Interviewer: The target is a glutaredoxin-like protein from Thermoproteaceae: MAVPIGGPEEVPHIEVDEETKEIIKEMLSQMENPVNINFFTSPNCAGRETNWCIPTEELLDLLVQLAPQGKLIVNKYNAEKDVEAFKKFGVEPQRVPVIYFGEGFIRYLGAPMGEEVRAFIETVVRLSTGKTGLRQKTRAELSTLAQGAPKRVYILTVVTPSCPYCPYAVLMANMFAYESKGKVVSVVVEAYENPDIADMYGVTGVPTVILQAEDAAVGDVEFVGVPPEHELLARVKNHMGLS

The starting minibinder is: SRRKRLESRLFVMRVDLYLGTKRLARRASKYIESVSSGGPVDEREIEILRRMYEYIMSLYESYLEVLEEYKAAQ

A model of the two together, with the target as the first chain:
Amino acid sequence: MAVPIGGPEEVPHIEVDEETKEIIKEMLSQMENPVNINFFTSPNCAGRETNWCIPTEELLDLLVQLAPQGKLIVNKYNAEKDVEAFKKFGVEPQRVPVIYFGEGFIRYLGAPMGEEVRAFIETVVRLSTGKTGLRQKTRAELSTLAQGAPKRVYILTVVTPSCPYCPYAVLMANMFAYESKGKVVSVVVEAYENPDIADMYGVTGVPTVILQAEDAAVGDVEFVGVPPEHELLARVKNHMGLS
Amino acid sequence: SRRKRLESRLFVMRVDLYLGTKRLARRASKYIESVSSGGPVDEREIEILRRMYEYIMSLYESYLEVLEEYKAAQ
Repeated sequence: MAVPIGGPEEVPHIEVDEETKEIIKEMLSQMENPVNINFFTSPNCAGRETNWCIPTEELLDLLVQLAPQGKLIVNKYNAEKDVEAFKKFGVEPQRVPVIYFGEGFIRYLGAPMGEEVRAFIETVVRLSTGKTGLRQKTRAELSTLAQGAPKRVYILTVVTPSCPYCPYAVLMANMFAYESKGKVVSVVVEAYENPDIADMYGVTGVPTVILQAEDAAVGDVEFVGVPPEHELLARVKNHMGLS
Repeated sequence: SRRKRLESRLFVMRVDLYLGTKRLARRASKYIESVSSGGPVDEREIEILRRMYEYIMSLYESYLEVLEEYKAAQ
């Protein structure tokens, strides 16, 4: 088997044909309330071998262009220039590209490229409309957690750009974060841009779903694959000390 | 276009194969060095390496399927 070892030294710029732009525009036309994105980057993309900062910025610019005017707002922060913003949000410069939705209850460590583009755009739309697609029981329980859970739980969803099933796990985690008003924090971790995280948890396949209470030293790998919604909820509650 | 979408998909898969193979190689090399220097045989590490290898091979098989679809789209 001859797998090319001399991989790409540069990441191409995004290429989106007109048919795809129209699909994206139609999706974004559903937006109601404004959605705020905080994008963290740097000129050399933290010295990464593969500069995903460039196409991530291009994707965000395209989405702003295609969204209804004023509905998608992207704030860009440069690690060299905007040190206070990185500190405020707790973003380490070496992690760029990083995307936070609003206050940061939904975070992307690494570029939402390849198969993740769909989940990223769908997240924008669902945050804008408040229609998460979660089951009624799940929504009710997450709303209860928002009001009284004693601690936050992080869901780290480890993904790669070529993973066709990862978007489903990502969307579920993102919507848990939204419905719980941040008692659940969703962190999408791109494995190859963040190999230290992937290696710490012995990640062998994607998606891998890791749960970590805010007061725990390390997280636990709870699922390999897309979790059933009710099982993800049960494990979240367990990590909060509620079951 | 379908052909353009297949090209984009193939590119993303090639990057994942490249980076994934590098990750596997680095982890395997570290383990081999440890054992060669007198470190213990670690069955858990062997299982992780085996599963990483199986994942990469599965991705490669998927890549070949997409490549054949692309060639047929000529």

Designer: Every structure and binding outcome here is predicted, not measured.

Interviewer: The binder mutation Y55H would impair recognition of the target. True?

Designer: True, predicted recognition is badly impaired. Binder Tyr55 rests against target Gly205 and Val206, and with histidine no reliable complex emerges. The smaller, more polar ring probably covers that loop poorly.

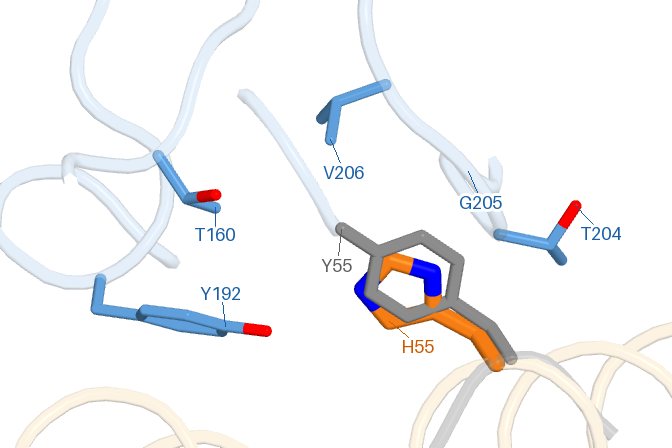
Y55H near target Gly205 and Val206, with the old side chain gray, the new one orange and target residues blue. Here and below, any dashes link polar atoms that lie close in one sampled model; the text goes by what most predictions agree on, which may be fewer bonds.

Interviewer: Would a candidate with K4Y and M52I bind better or worse than its parent, the best design so far?

Designer: Far worse, by prediction. Binder Lys4 only grazes target Glu15, while binder Met52 lies against target Thr204. The candidate has no convincing placement, and this pairing cannot separate the mutations' effects.

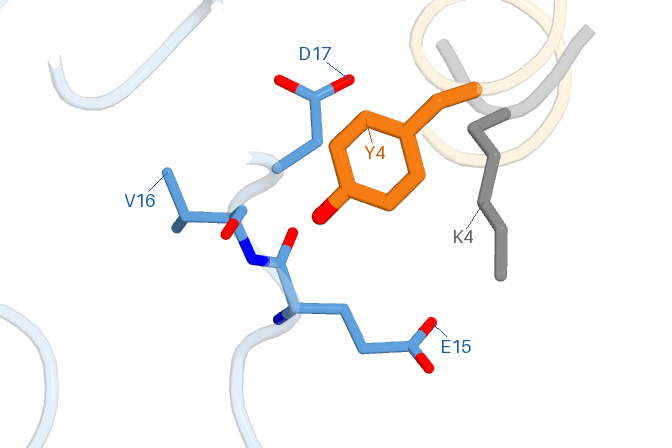
K4Y overlaid on the parent's pose, near target Glu15, Val16 and Asp17.

Interviewer: What does V12W do to affinity?

Designer: It raises predicted affinity, and this candidate becomes the parent. Val12, on the binder's first helix, touches target Gly114, Pro161 and Ser162. Tryptophan keeps those partners and reaches target Trp52 and Met113, suggesting that its broad ring fills space valine leaves open. The gain comes despite losses elsewhere, including the salt bridge from binder Arg5 to target Glu19.

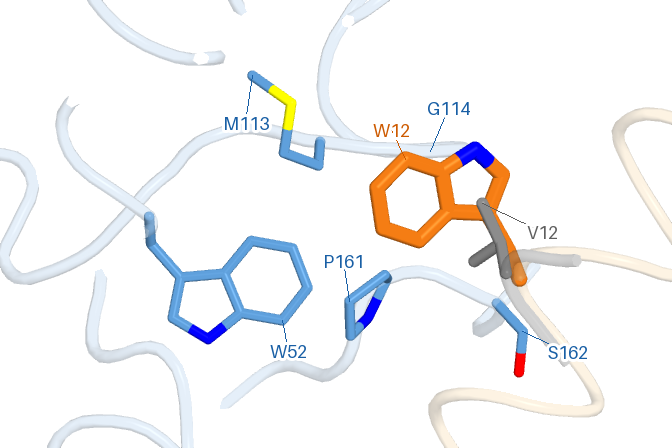
V12W among target Trp52, Met113, Gly114, Pro161 and Ser162.

Interviewer: How do D16M and M52Y together affect recognition?

Designer: Predicted recognition suffers greatly, with no dependable binding mode. Binder Asp16 hydrogen-bonds to target Thr160 and Ser162, a role methionine is ill suited to, though the bulkier tyrosine at binder position 52 may also contribute.

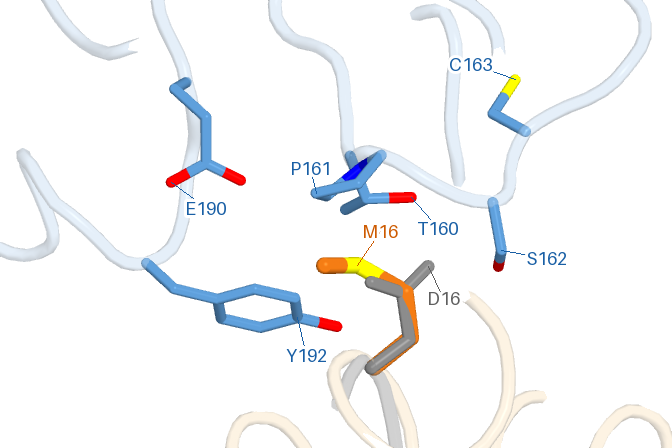
D16M overlaid on the parent's pose, near target Thr160, Ser162 and Tyr192.

Interviewer: What do M13F and R23M do to the binder's affinity?

Designer: They lower computed affinity. Binder position 13 touches target Ser162 either way. Binder Arg23 forms a salt bridge with target Asp199 and a hydrogen bond to the target's Val203 backbone, whereas methionine only leans on target Tyr192 and Pro195. Losing those polar links is a plausible cost, but it isn't isolated.

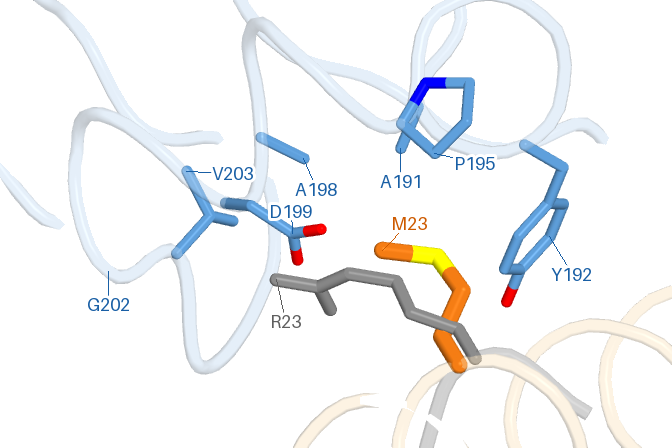
R23M near target Tyr192, Pro195, Asp199 and Val203.

Interviewer: Is Y70I harmful or helpful?

Designer: Neither, apparently: predicted binding is about the same. Neither side chain keeps in contact with the target from this spot on the binder's second helix. The parent stays.

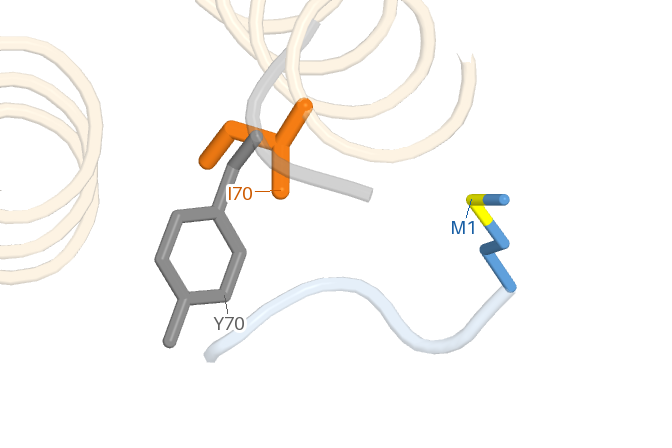
Y70I with target Met1.

Interviewer: W12S with R27T would impair recognition. True?

Designer: True, severely so in the prediction, which finds no trustworthy complex. Serine removes the binder ring lying against target Trp52 and Met113, and threonine cannot replace binder Arg27's salt bridge to target Asp199. Either loss could matter.

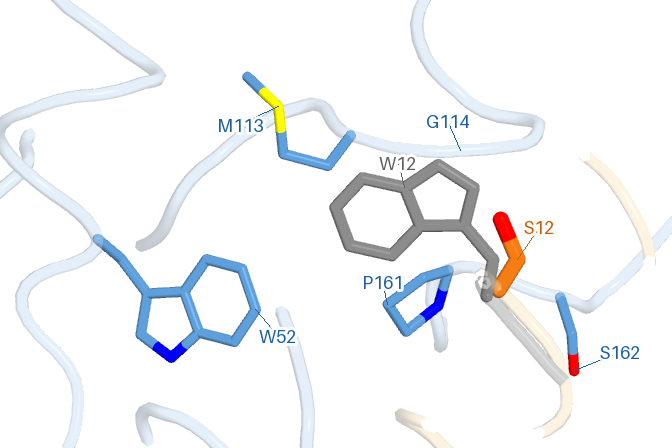
W12S near target Trp52, Met113 and Pro161.

Interviewer: Would the D16W candidate bind better or worse than the parent?

Designer: It is predicted to bind far worse, with no settled placement. Binder Asp16 fits against target Ser162 and Tyr192 while hydrogen-bonding to the target's Thr160 and Ser162. Tryptophan probably both breaks those bonds and crowds the loop.

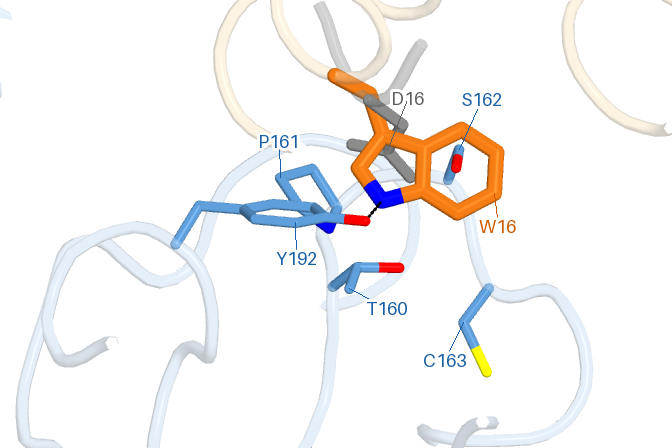
D16W near target Thr160, Ser162 and Tyr192.

Interviewer: What happens to affinity with V15L?

Designer: Modelled affinity falls. Binder Val15 touches target Trp52, and leucine keeps that contact while adding target Pro8. The contacts don't explain the decline, but they show that touching more of the target need not help.

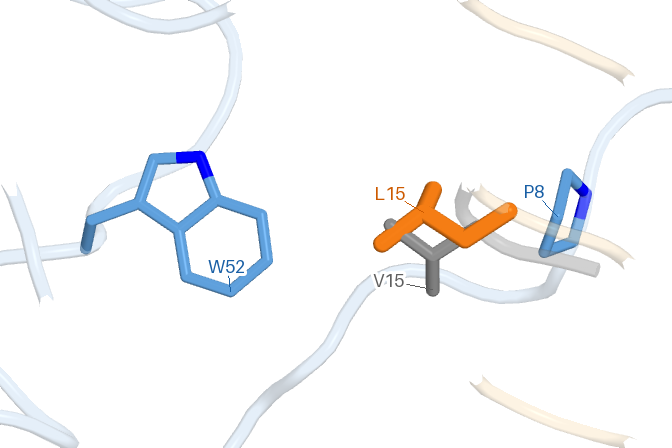
V15L beside target Pro8 and Trp52.

Interviewer: Help me understand the effect of K4Y alone on recognition.

Designer: Predicted recognition suffers greatly, and no credible complex remains. This mutation therefore does damage without M52I. Binder Lys4 merely brushes target Asp17 in this parent, so direct contacts offer little explanation. Its positive charge might suit that acidic stretch of the target.

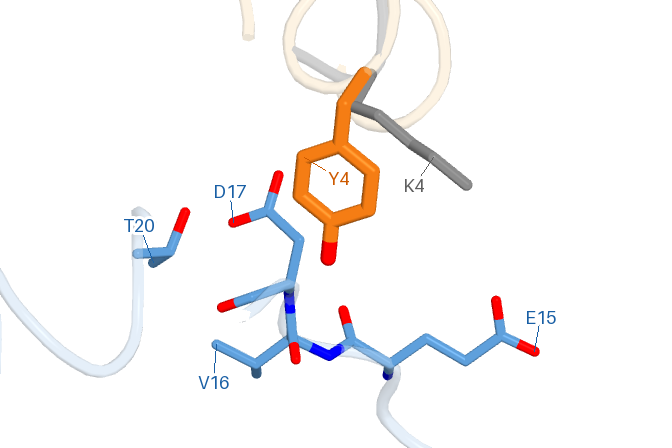
K4Y overlaid on the parent's pose, near target Glu15, Asp17 and Thr20.

Interviewer: What does L19V do to the binder's affinity?

Designer: It sharply lowers expected affinity. Binder Leu19 sits against target Tyr192, and with valine the binder's placement becomes uncertain. Valine branches right beside the backbone, which may be an awkward shape here.

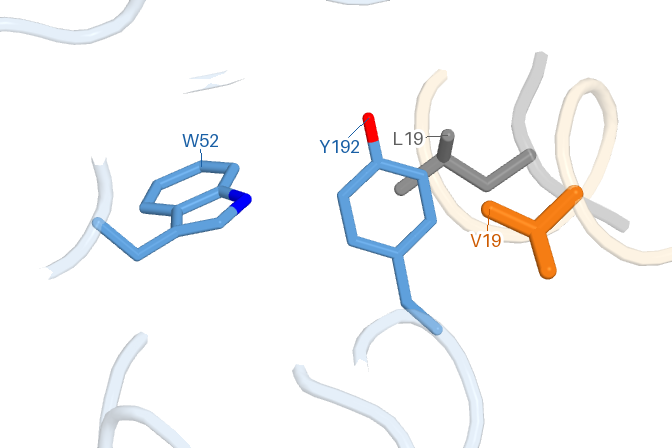
L19V near target Trp52 and Tyr192.

Interviewer: Is L19G harmful or helpful?

Designer: Helpful, apparently: predicted binding improves, and L19G joins V12W in the parent. Glycine hardly reaches target Tyr192, but binder Tyr18 gains a hydrogen bond and packing with target Glu49, and binder Arg23 settles against target Ala198. Removing the side chain may let its neighbours fit better, which valine's branched bulk would not allow.

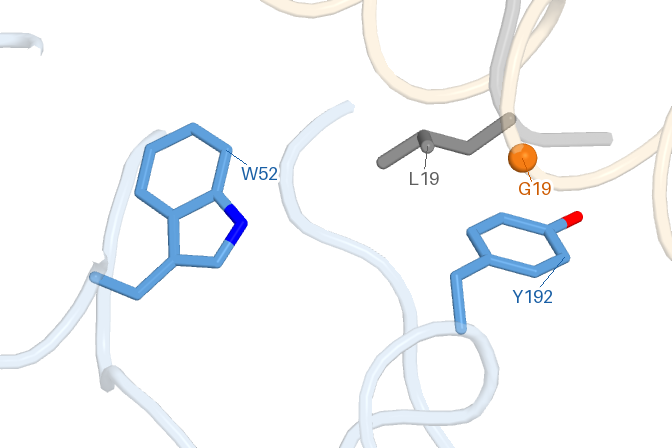
L19G near target Trp52 and Tyr192.

Interviewer: W12T would impair recognition. True?

Designer: True, predicted recognition is much poorer. Threonine retains target Pro161 and Ser162 as partners but loses Trp52, Met113 and Gly114, and binder Tyr55 slips off target Gly205. Threonine is about valine's size, which supports the idea that this site favors a large ring.

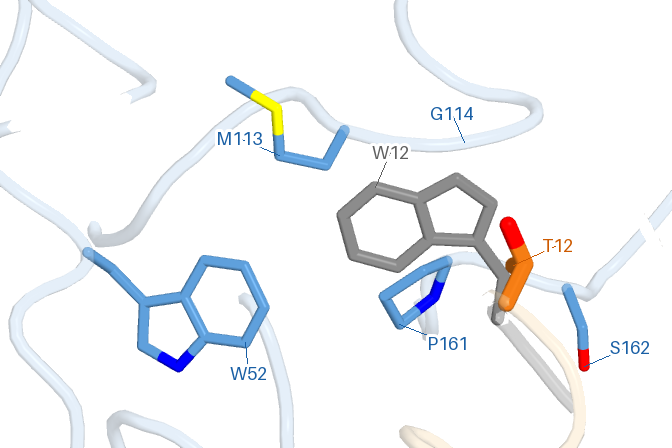
W12T among target Trp52, Met113, Gly114, Pro161 and Ser162.

Interviewer: Would the R23Y candidate bind better or worse than the parent?

Designer: Worse, as modelled. Tyrosine lies against target Tyr192 and hydrogen-bonds to the target backbone at Ala198 and Asp199. However, it gives up arginine's salt bridge to target Asp199 and its bond to target Val203. A neutral ring seems an incomplete substitute for a long, charged side chain.

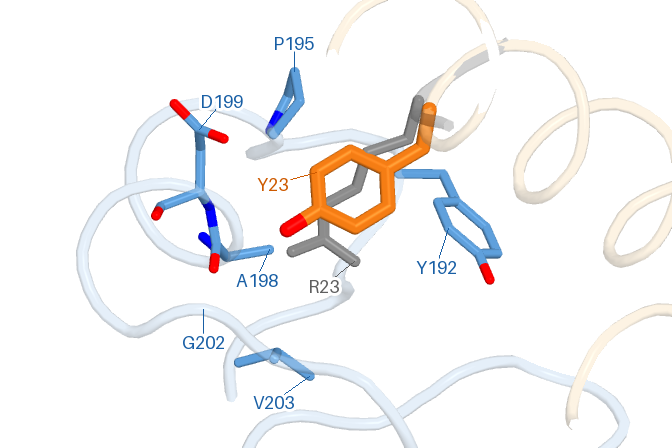
R23Y near target Tyr192, Ala198, Asp199 and Val203.

Interviewer: What do F11Y and S62A do to affinity?

Designer: They raise predicted affinity, and both pass into the parent. Binder Phe11 has no consistent partner, while tyrosine lightly touches target Pro8, Glu9, Pro12 and Trp52. Binder position 62 makes no lasting contact either way, though alanine generally favors a helix more than serine does. Neither mutation can take the credit alone.

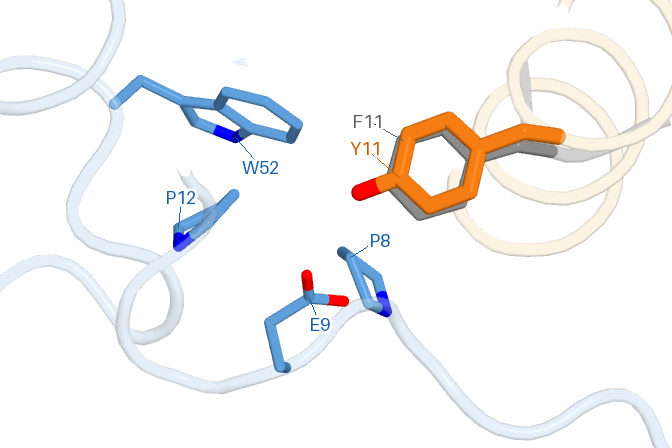
F11Y near target Pro8, Glu9, Pro12 and Trp52.

Interviewer: How does recognition respond to D16N with I48L?

Designer: It suffers heavily in the prediction, leaving no well-defined complex. Asparagine keeps binder Asp16's size but drops its charge and alters the hydrogen bonding offered to target Thr160 and Ser162. Leucine reshapes binder position 48, where isoleucine meets target Gly202 and Thr204. The charge may matter, but the pair leaves that open.

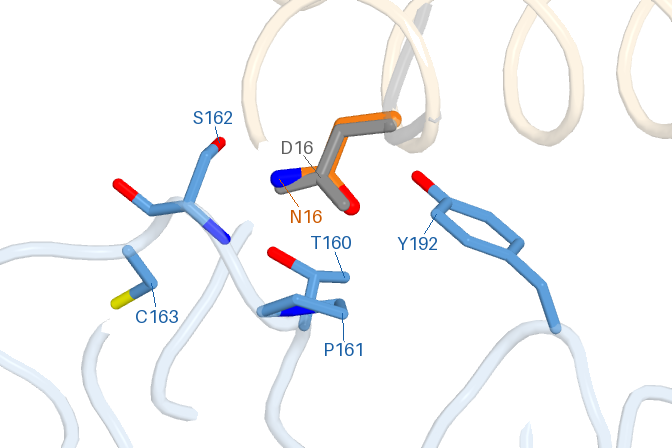
D16N overlaid on the parent's pose, near target Thr160, Ser162 and Tyr192.

Interviewer: What do R23H and I48R do to the binder's affinity?

Designer: They lower computed affinity. Binder His23 hydrogen-bonds to target Asp199 but lacks arginine's salt bridge and its bonds to the target backbone at Ala198 and Val203. Binder Arg48 still touches target Gly202 but loses target Thr204. Either mutation, or both, could be responsible.

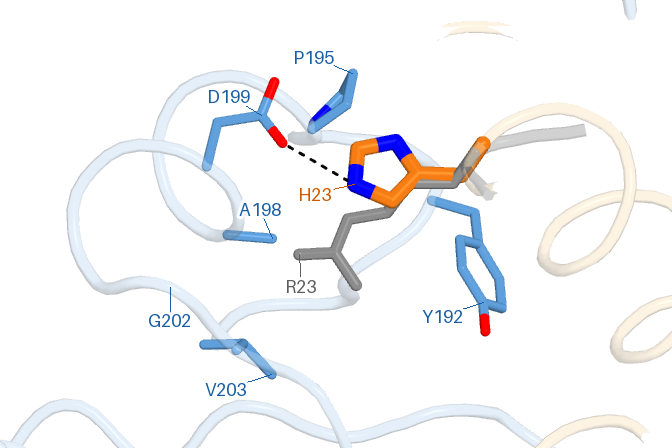
R23H near target Tyr192, Pro195, Asp199 and Val203.

Interviewer: Which design is best overall?

Designer: The one carrying F11Y, V12W, L19G and S62A. It is predicted to bind far better than the starting design, with a confidently modelled interface.

Its sequence is: SRRKRLESRLYWMRVDLYGGTKRLARRASKYIESVSSGGPVDEREIEILRRMYEYIMSLYEAYLEVLEEYKAAQ

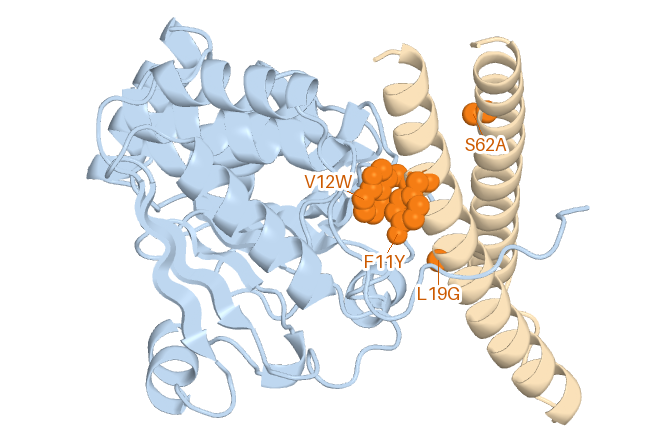
The whole final complex, with the target pale blue, the binder pale orange and side chains that differ from the start as orange spheres.

Interviewer: What does this target want from a binder?

Designer: On the binder's first helix, the predictions favor a large aromatic at position 12, spanning target Trp52, Met113 and Pro161, and aspartate at 16, hydrogen-bonding to target Thr160 and Ser162. They favor arginine at 23, which pairs with target Asp199 and bonds to the nearby backbone. Binder position 15 does better with valine than leucine, and 19 does better with glycine than either. Binder Tyr11 and Ala62 are favored as a pair.

On the second helix, they favor tyrosine over histidine at 55, against target Gly205 and Val206. The modelled interface also places binder Ile48, Arg51 and Met52 around target Thr204, binder Tyr18 and Lys22 at target Glu49, and binder Arg27 at target Asp199, although no candidate isolates their contributions.

The predictions argue against shrinking binder Trp12, replacing binder Asp16, removing the charge at binder position 23 or putting valine at 19. They also disfavor tyrosine at binder position 4, even though the lysine there scarcely meets the target.